Engineer: The target is an HTH luxR-type domain-containing protein from Hyphomicrobiales, and the binder is an antibody Fv. How does the starting design sit on it?

Target sequence: MCALLTLNVLAPKPGPPAAILAKTFRLTPAEAKLACIIARGASPEIAARELKISREMARNQLKSVFAKTDTHRQSELVALLLQVV

Starting design: VH: EVQLQESGPSLVKPSQTLSLTCSVTGDTIRLRKWSWIRKFPGNKLEYMGYIDFNDKTEYHPSLKSRISITRDTSKNQYYLQLNSVTTEDTATYYCASGMLSVWGAGTTVTVSS VL: DIVLTQSPATLSVTPGDSVSLSCRASQSVDDDLHWYQQKSHESPRLLIKYASTRASGIPSRFSGSGSGTDFTLSINSVETEDFGMYFCQQDYSFPFTFGGGTKLEIK

Analyst: Every structure and binding effect here is a computational prediction, with no laboratory measurement behind it. Numbering is sequential along each chain rather than by an antibody scheme. H: and L: mark the binder's heavy and light chains, and unprefixed residues are the target's.

H:L31 and H:F53 lie against helical residues F25, A79, L80 and Q83. H:R32, H:K33, H:M99, L:D91 and L:F96 gather around the loop carrying D70 and H72. L:D31 and L:Y50 reach K63.

Engineer: Take H:N54R, in CDR-H2. The asparagine hydrogen-bonds to Q83. What happens with arginine?

Analyst: The mutant scores above the starting design and becomes the parent. The hydrogen bond is gone, and the arginine only grazes E76 and A79. Its positive charge may ease the repulsion between E76 and nearby H:D52, though no salt bridge forms to support that reading.

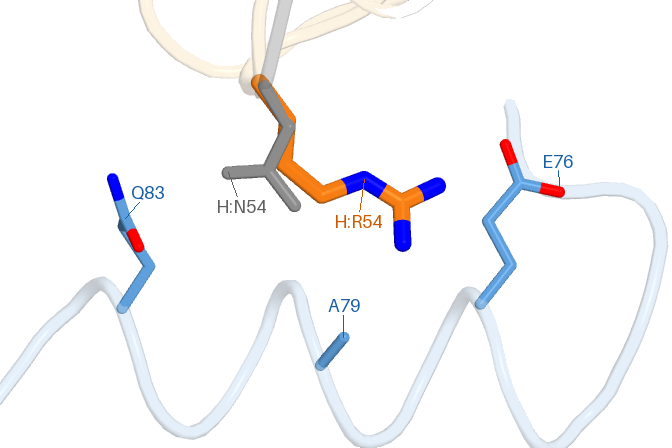
H:N54R near target E76, A79 and Q83, with the old side chain gray, the new one orange and target residues blue. Only one of the repeated predictions is pictured each time, with dashes for its possible hydrogen bonds; the discussion ignores those that don't recur across predictions.

Engineer: H:K33, in CDR-H1, forms a salt bridge with E76 and both hydrogen-bonds to and rests against H72. How does H:K33I fare?

Analyst: Predicted affinity falls sharply, so lysine stays. The mutant has no reliable docked arrangement from which to read contacts. Isoleucine is shorter, branched and uncharged, and can supply neither polar interaction, which probably accounts for the loss.

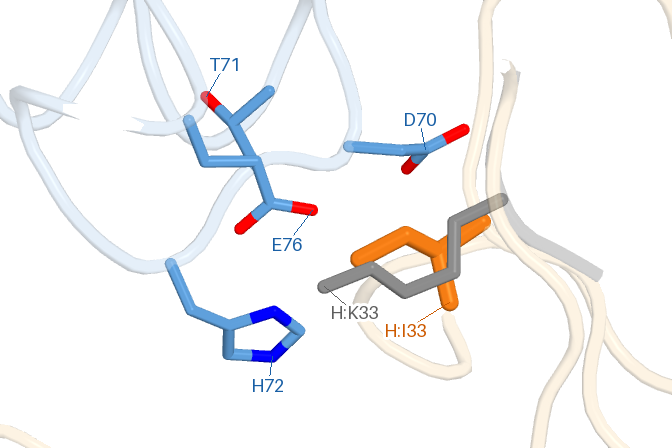
H:K33I laid onto the parent's pose, with target D70, T71, H72 and E76.

Engineer: In the same loop, H:L31 nestles against F25 and L80. What about H:L31G?

Analyst: It ranks far worse than the parent and is dropped. Again, the binder's placement is uncertain. Glycine has no side chain to cover those hydrophobic residues and makes a backbone more flexible, and either effect could contribute.

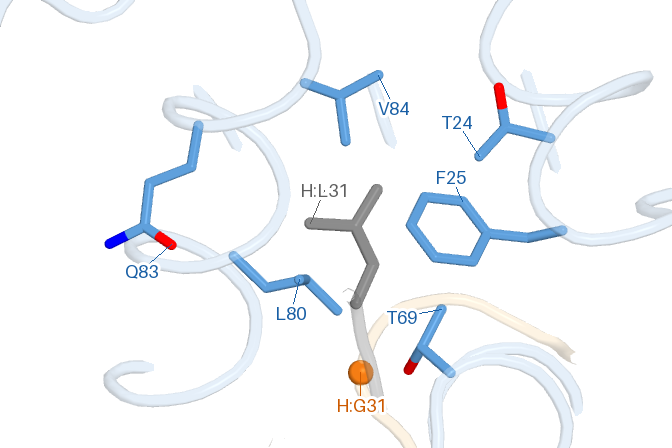
H:L31G with target T24, F25, T69, L80, Q83 and V84.

Engineer: L:K49 is a framework residue that just brushes A67. What does L:K49M do?

Analyst: The mutant scores level with the parent, and the mutation is not kept. Methionine makes the same glancing contact, while elsewhere L:Y92 gains a backbone hydrogen bond to R73. The position seems too peripheral for its charge to matter much.

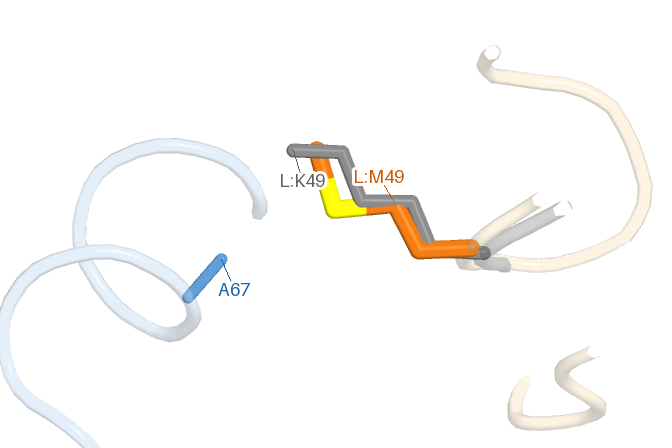
L:K49M beside target A67.

Engineer: H:F53, in CDR-H2, lies across A79, L80 and Q83. How does H:F53Y compare?

Analyst: Predicted affinity falls, and the parent keeps phenylalanine. Tyrosine still meets L80 and Q83 but loses A79. Both H:K33 and H:M99 stop packing against H72, although H:G26 gains a backbone hydrogen bond to R26. The added hydroxyl may fit poorly on this largely nonpolar surface and nudge the binder out of place.

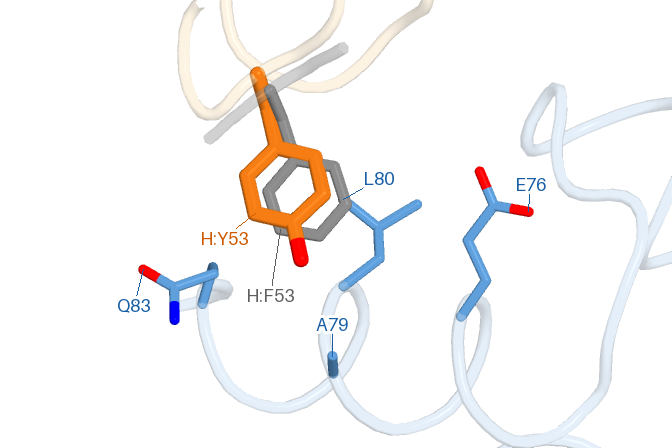
H:F53Y with target E76, A79, L80 and Q83.

Engineer: And H:F53I, replacing that same ring on A79, L80 and Q83?

Analyst: That mutant scores far below the parent and is set aside. The prediction does not settle on a trustworthy complex. Isoleucine is hydrophobic too, so the likely lesson is about shape: a small, branched side chain cannot cover a helix face as a flat ring does.

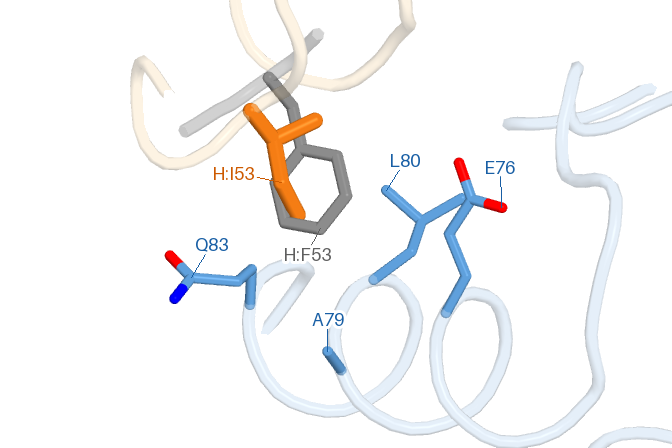
H:F53I with target E76, A79, L80 and Q83.

Engineer: In the parent, L:D32 of CDR-L1 makes a salt bridge with K63. What comes of L:D32N?

Analyst: It ranks better and becomes the new parent, carrying H:N54R with it. The asparagine has no persistent contact with the target, L:D31 loses its salt bridge to R59, and L:Y92 gains the backbone hydrogen bond to R73. These contacts do not explain the gain well, since the same bond appeared with L:K49M to no benefit. Perhaps removing a charge relieves repulsion within this aspartate-rich loop.

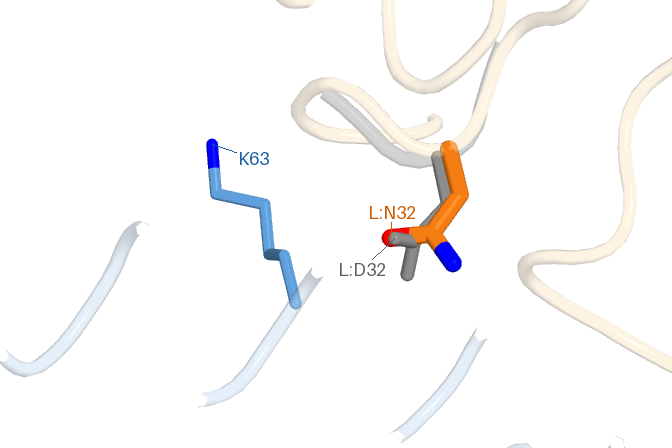
L:D32N beside target K63.

Engineer: With L:D32N in place, H:F53 still covers A79, L80 and Q83. How does H:F53Y do in this background?

Analyst: Predicted affinity falls steeply, and phenylalanine stays. This time tyrosine keeps all of those contacts and adds a hydrogen bond to the backbone of L80, so the contacts alone do not account for the drop. One possibility that fits both backgrounds is that accommodating the hydroxyl costs more than it returns.

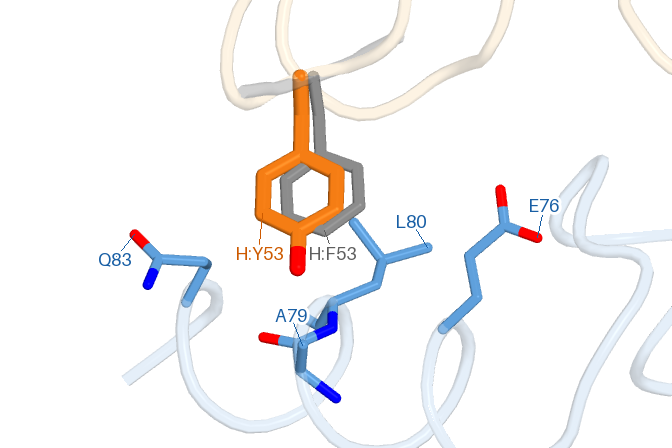
H:F53Y in the L:D32N background, with target E76, A79, L80 and Q83.

Engineer: L:D31, in CDR-L1, still has its salt bridge with K63. What is the effect of L:D31A?

Analyst: The mutant scores below the parent, so the aspartate is retained. Alanine hardly reaches K63 and cannot pair with its charge. With L:D32 already neutralized, this mutation probably takes away the lysine's remaining acidic partner.

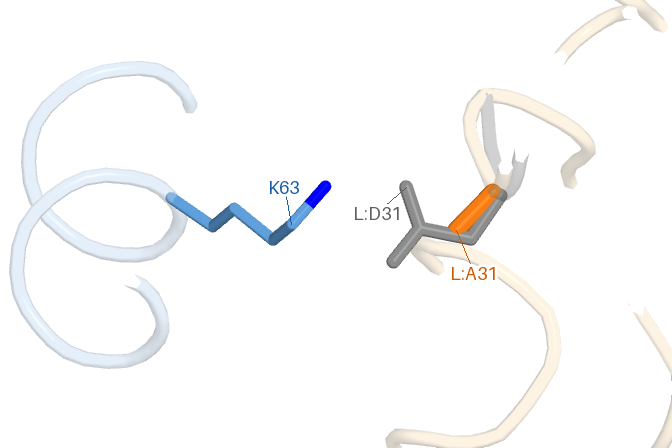
L:D31A beside target K63.

Engineer: H:G98, in CDR-H3, only skims D70 and H72. What does H:G98R bring?

Analyst: Predicted affinity is essentially unchanged, and the mutation is not carried forward. The arginine presses against D70 and forms a salt bridge with it, but H:R32 loses both its own bridge to D70 and its hydrogen bond to the K68 backbone. H:L31 shifts from F25 toward Q83 and V84, and H:R30 gains a hydrogen bond to the Q83 backbone. It looks like an even trade, with one arginine displacing another.

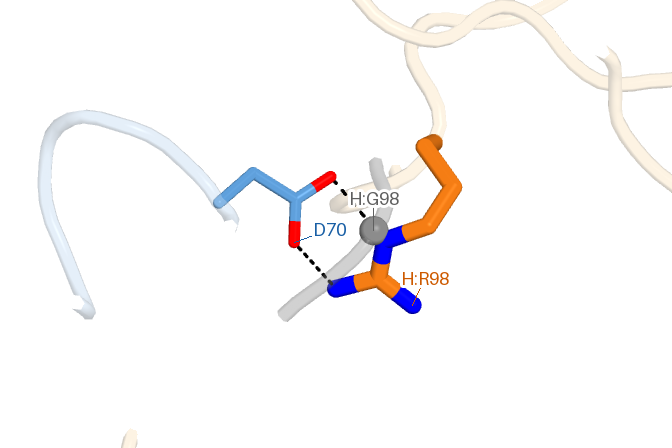
H:G98R beside target D70.

Engineer: H:D27, in CDR-H1, pairs with R26 through a salt bridge in the parent. How about H:D27Y?

Analyst: It ranks worse and is discarded. Tyrosine lies against R26 and hydrogen-bonds to the backbone of T24. Those contacts apparently do not repay the lost charge pair, which suggests that R26 is better met by an acid than by a ring.

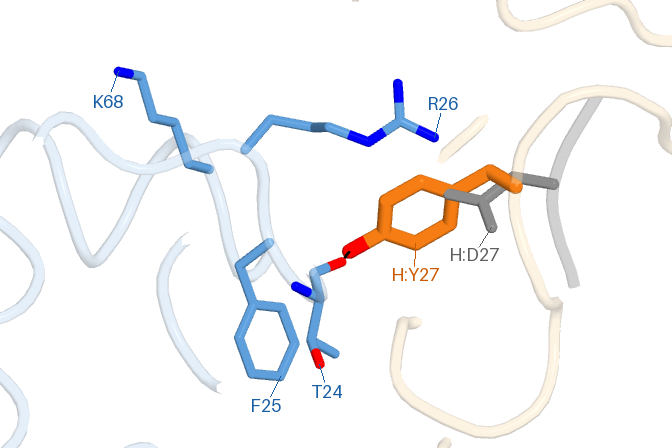
H:D27Y with target T24, F25, R26 and K68.

Engineer: H:M99, in CDR-H3, rests on A67, D70 and H72, and its backbone hydrogen-bonds to D70. What happens with H:M99R?

Analyst: Predicted affinity rises, and this mutant becomes the parent. Arginine gives up A67, but keeps the backbone bond and the packing on D70 and H72, and adds a hydrogen bond to the backbone of T71. Its long aliphatic stem likely stands in for methionine, while its tip offers hydrogen-bond donors that suit this polar loop.

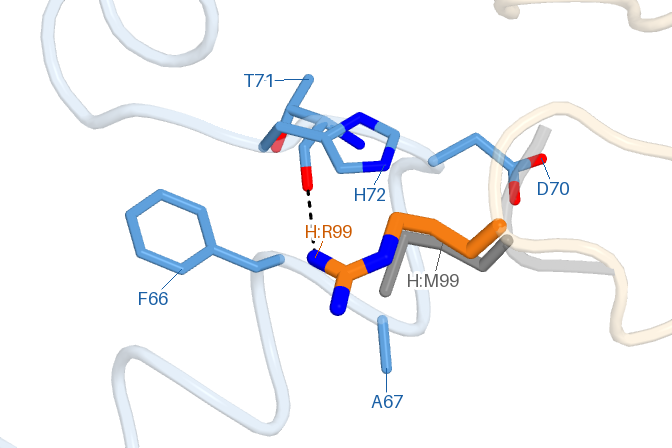
H:M99R with target F66, A67, D70, T71 and H72.

Engineer: Back at H:K33, the lysine bridges to E76, hydrogen-bonds to H72 and leans on its ring. How does H:K33R compare?

Analyst: The mutant scores far below the parent, so lysine remains. Arginine preserves the salt bridge and the hydrogen bond but no longer packs against H72. Taken with the isoleucine result, this suggests the site needs both a positive charge and lysine's slim shape, with the broader guanidinium group fitting badly.

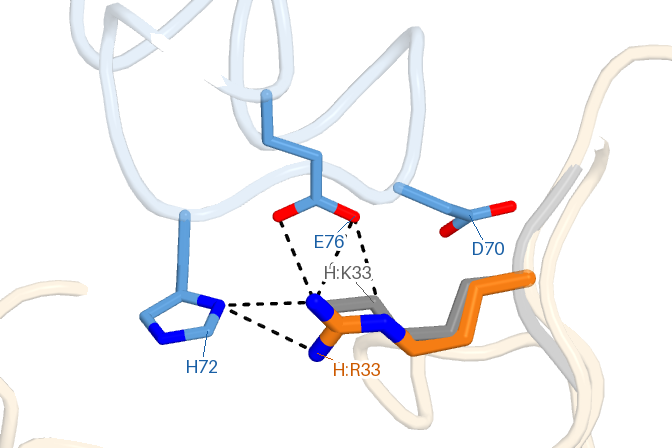
H:K33R with target D70, H72 and E76.

Engineer: L:Y50, in CDR-L2, sits against K63. What does L:Y50W change?

Analyst: It ranks about the same, and the parent keeps tyrosine. Tryptophan holds the K63 contact and extends to A67. Either ring seems able to lie along the lysine, and the extra surface brings no evident benefit.

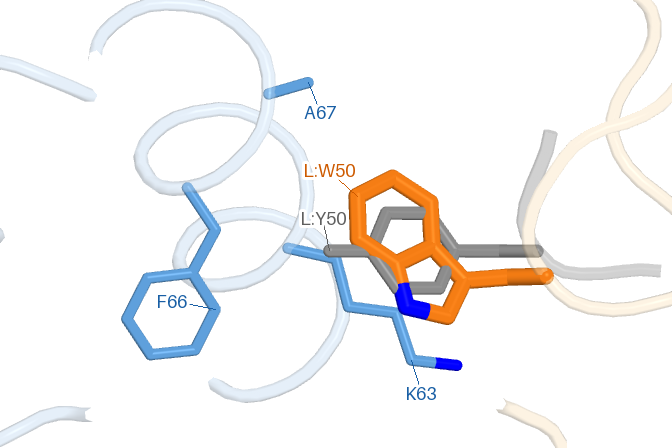
L:Y50W with target K63, F66 and A67.

Engineer: Consider H:L31E, where the leucine is still tucked against F25 and L80. How does it do?

Analyst: Predicted affinity drops heavily, and leucine is kept. No dependable binding mode emerges. Burying a carboxylate against hydrophobic residues would mean shedding water without gaining a charged partner. Together with the glycine result, that points to a need for nonpolar bulk here.

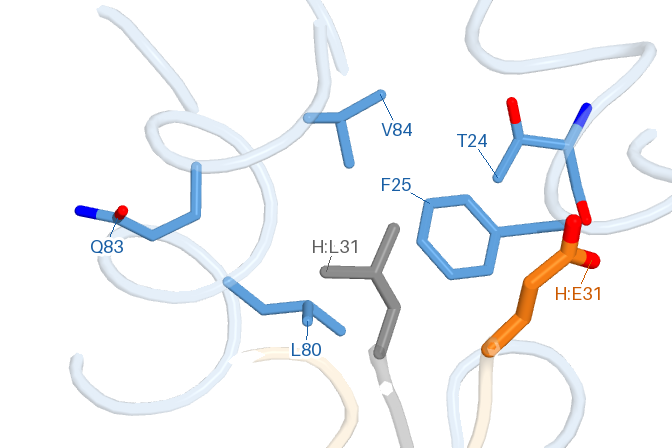
H:L31E with target T24, F25, L80, Q83 and V84.

Engineer: Which design comes out best overall?

Analyst: The one combining H:N54R, L:D32N and H:M99R. It ranks far better than the starting design, and its interface is predicted with confidence.

Final design: VH: EVQLQESGPSLVKPSQTLSLTCSVTGDTIRLRKWSWIRKFPGNKLEYMGYIDFRDKTEYHPSLKSRISITRDTSKNQYYLQLNSVTTEDTATYYCASGRLSVWGAGTTVTVSS VL: DIVLTQSPATLSVTPGDSVSLSCRASQSVDDNLHWYQQKSHESPRLLIKYASTRASGIPSRFSGSGSGTDFTLSINSVETEDFGMYFCQQDYSFPFTFGGGTKLEIK

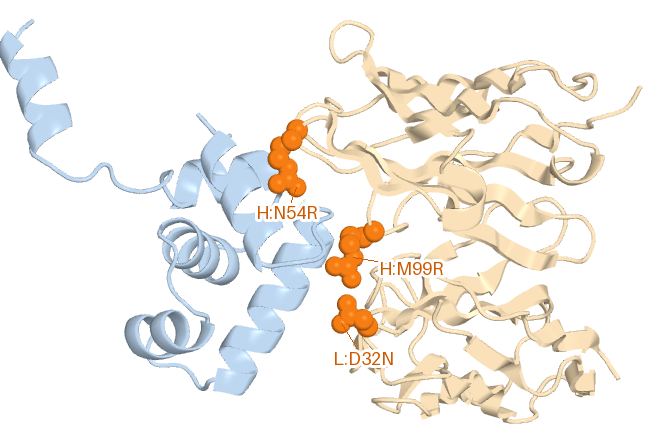
The whole final complex, with the target pale blue, the binder pale orange and side chains that differ from the start as orange spheres.

Engineer: So what does this target want from a binder?

Analyst: On the helical patch, the predictions favor closely fitting hydrophobic residues: leucine at H:31 against F25 and L80, and phenylalanine at H:53 across A79, L80 and Q83. Around the D70 to H72 loop, they favor lysine at H:33, bridging to E76, and arginine at H:99, reaching the T71 backbone. H:R32, L:D91 and L:F96 also engage that loop, though no mutant tests them directly.

Acids are preferred at H:27 for R26 and at L:31 for K63. Arginine at H:54 and asparagine at L:32 help for less certain reasons, while L:49, L:50 and H:98 tolerate the replacements tried.

The predictions argue against removing the side chain or adding an acid at H:31, swapping the H:53 ring for isoleucine or tyrosine, and replacing H:K33, even with arginine. They also caution against judging a mutation by its new bonds alone, because several mutants gain one and rank no better.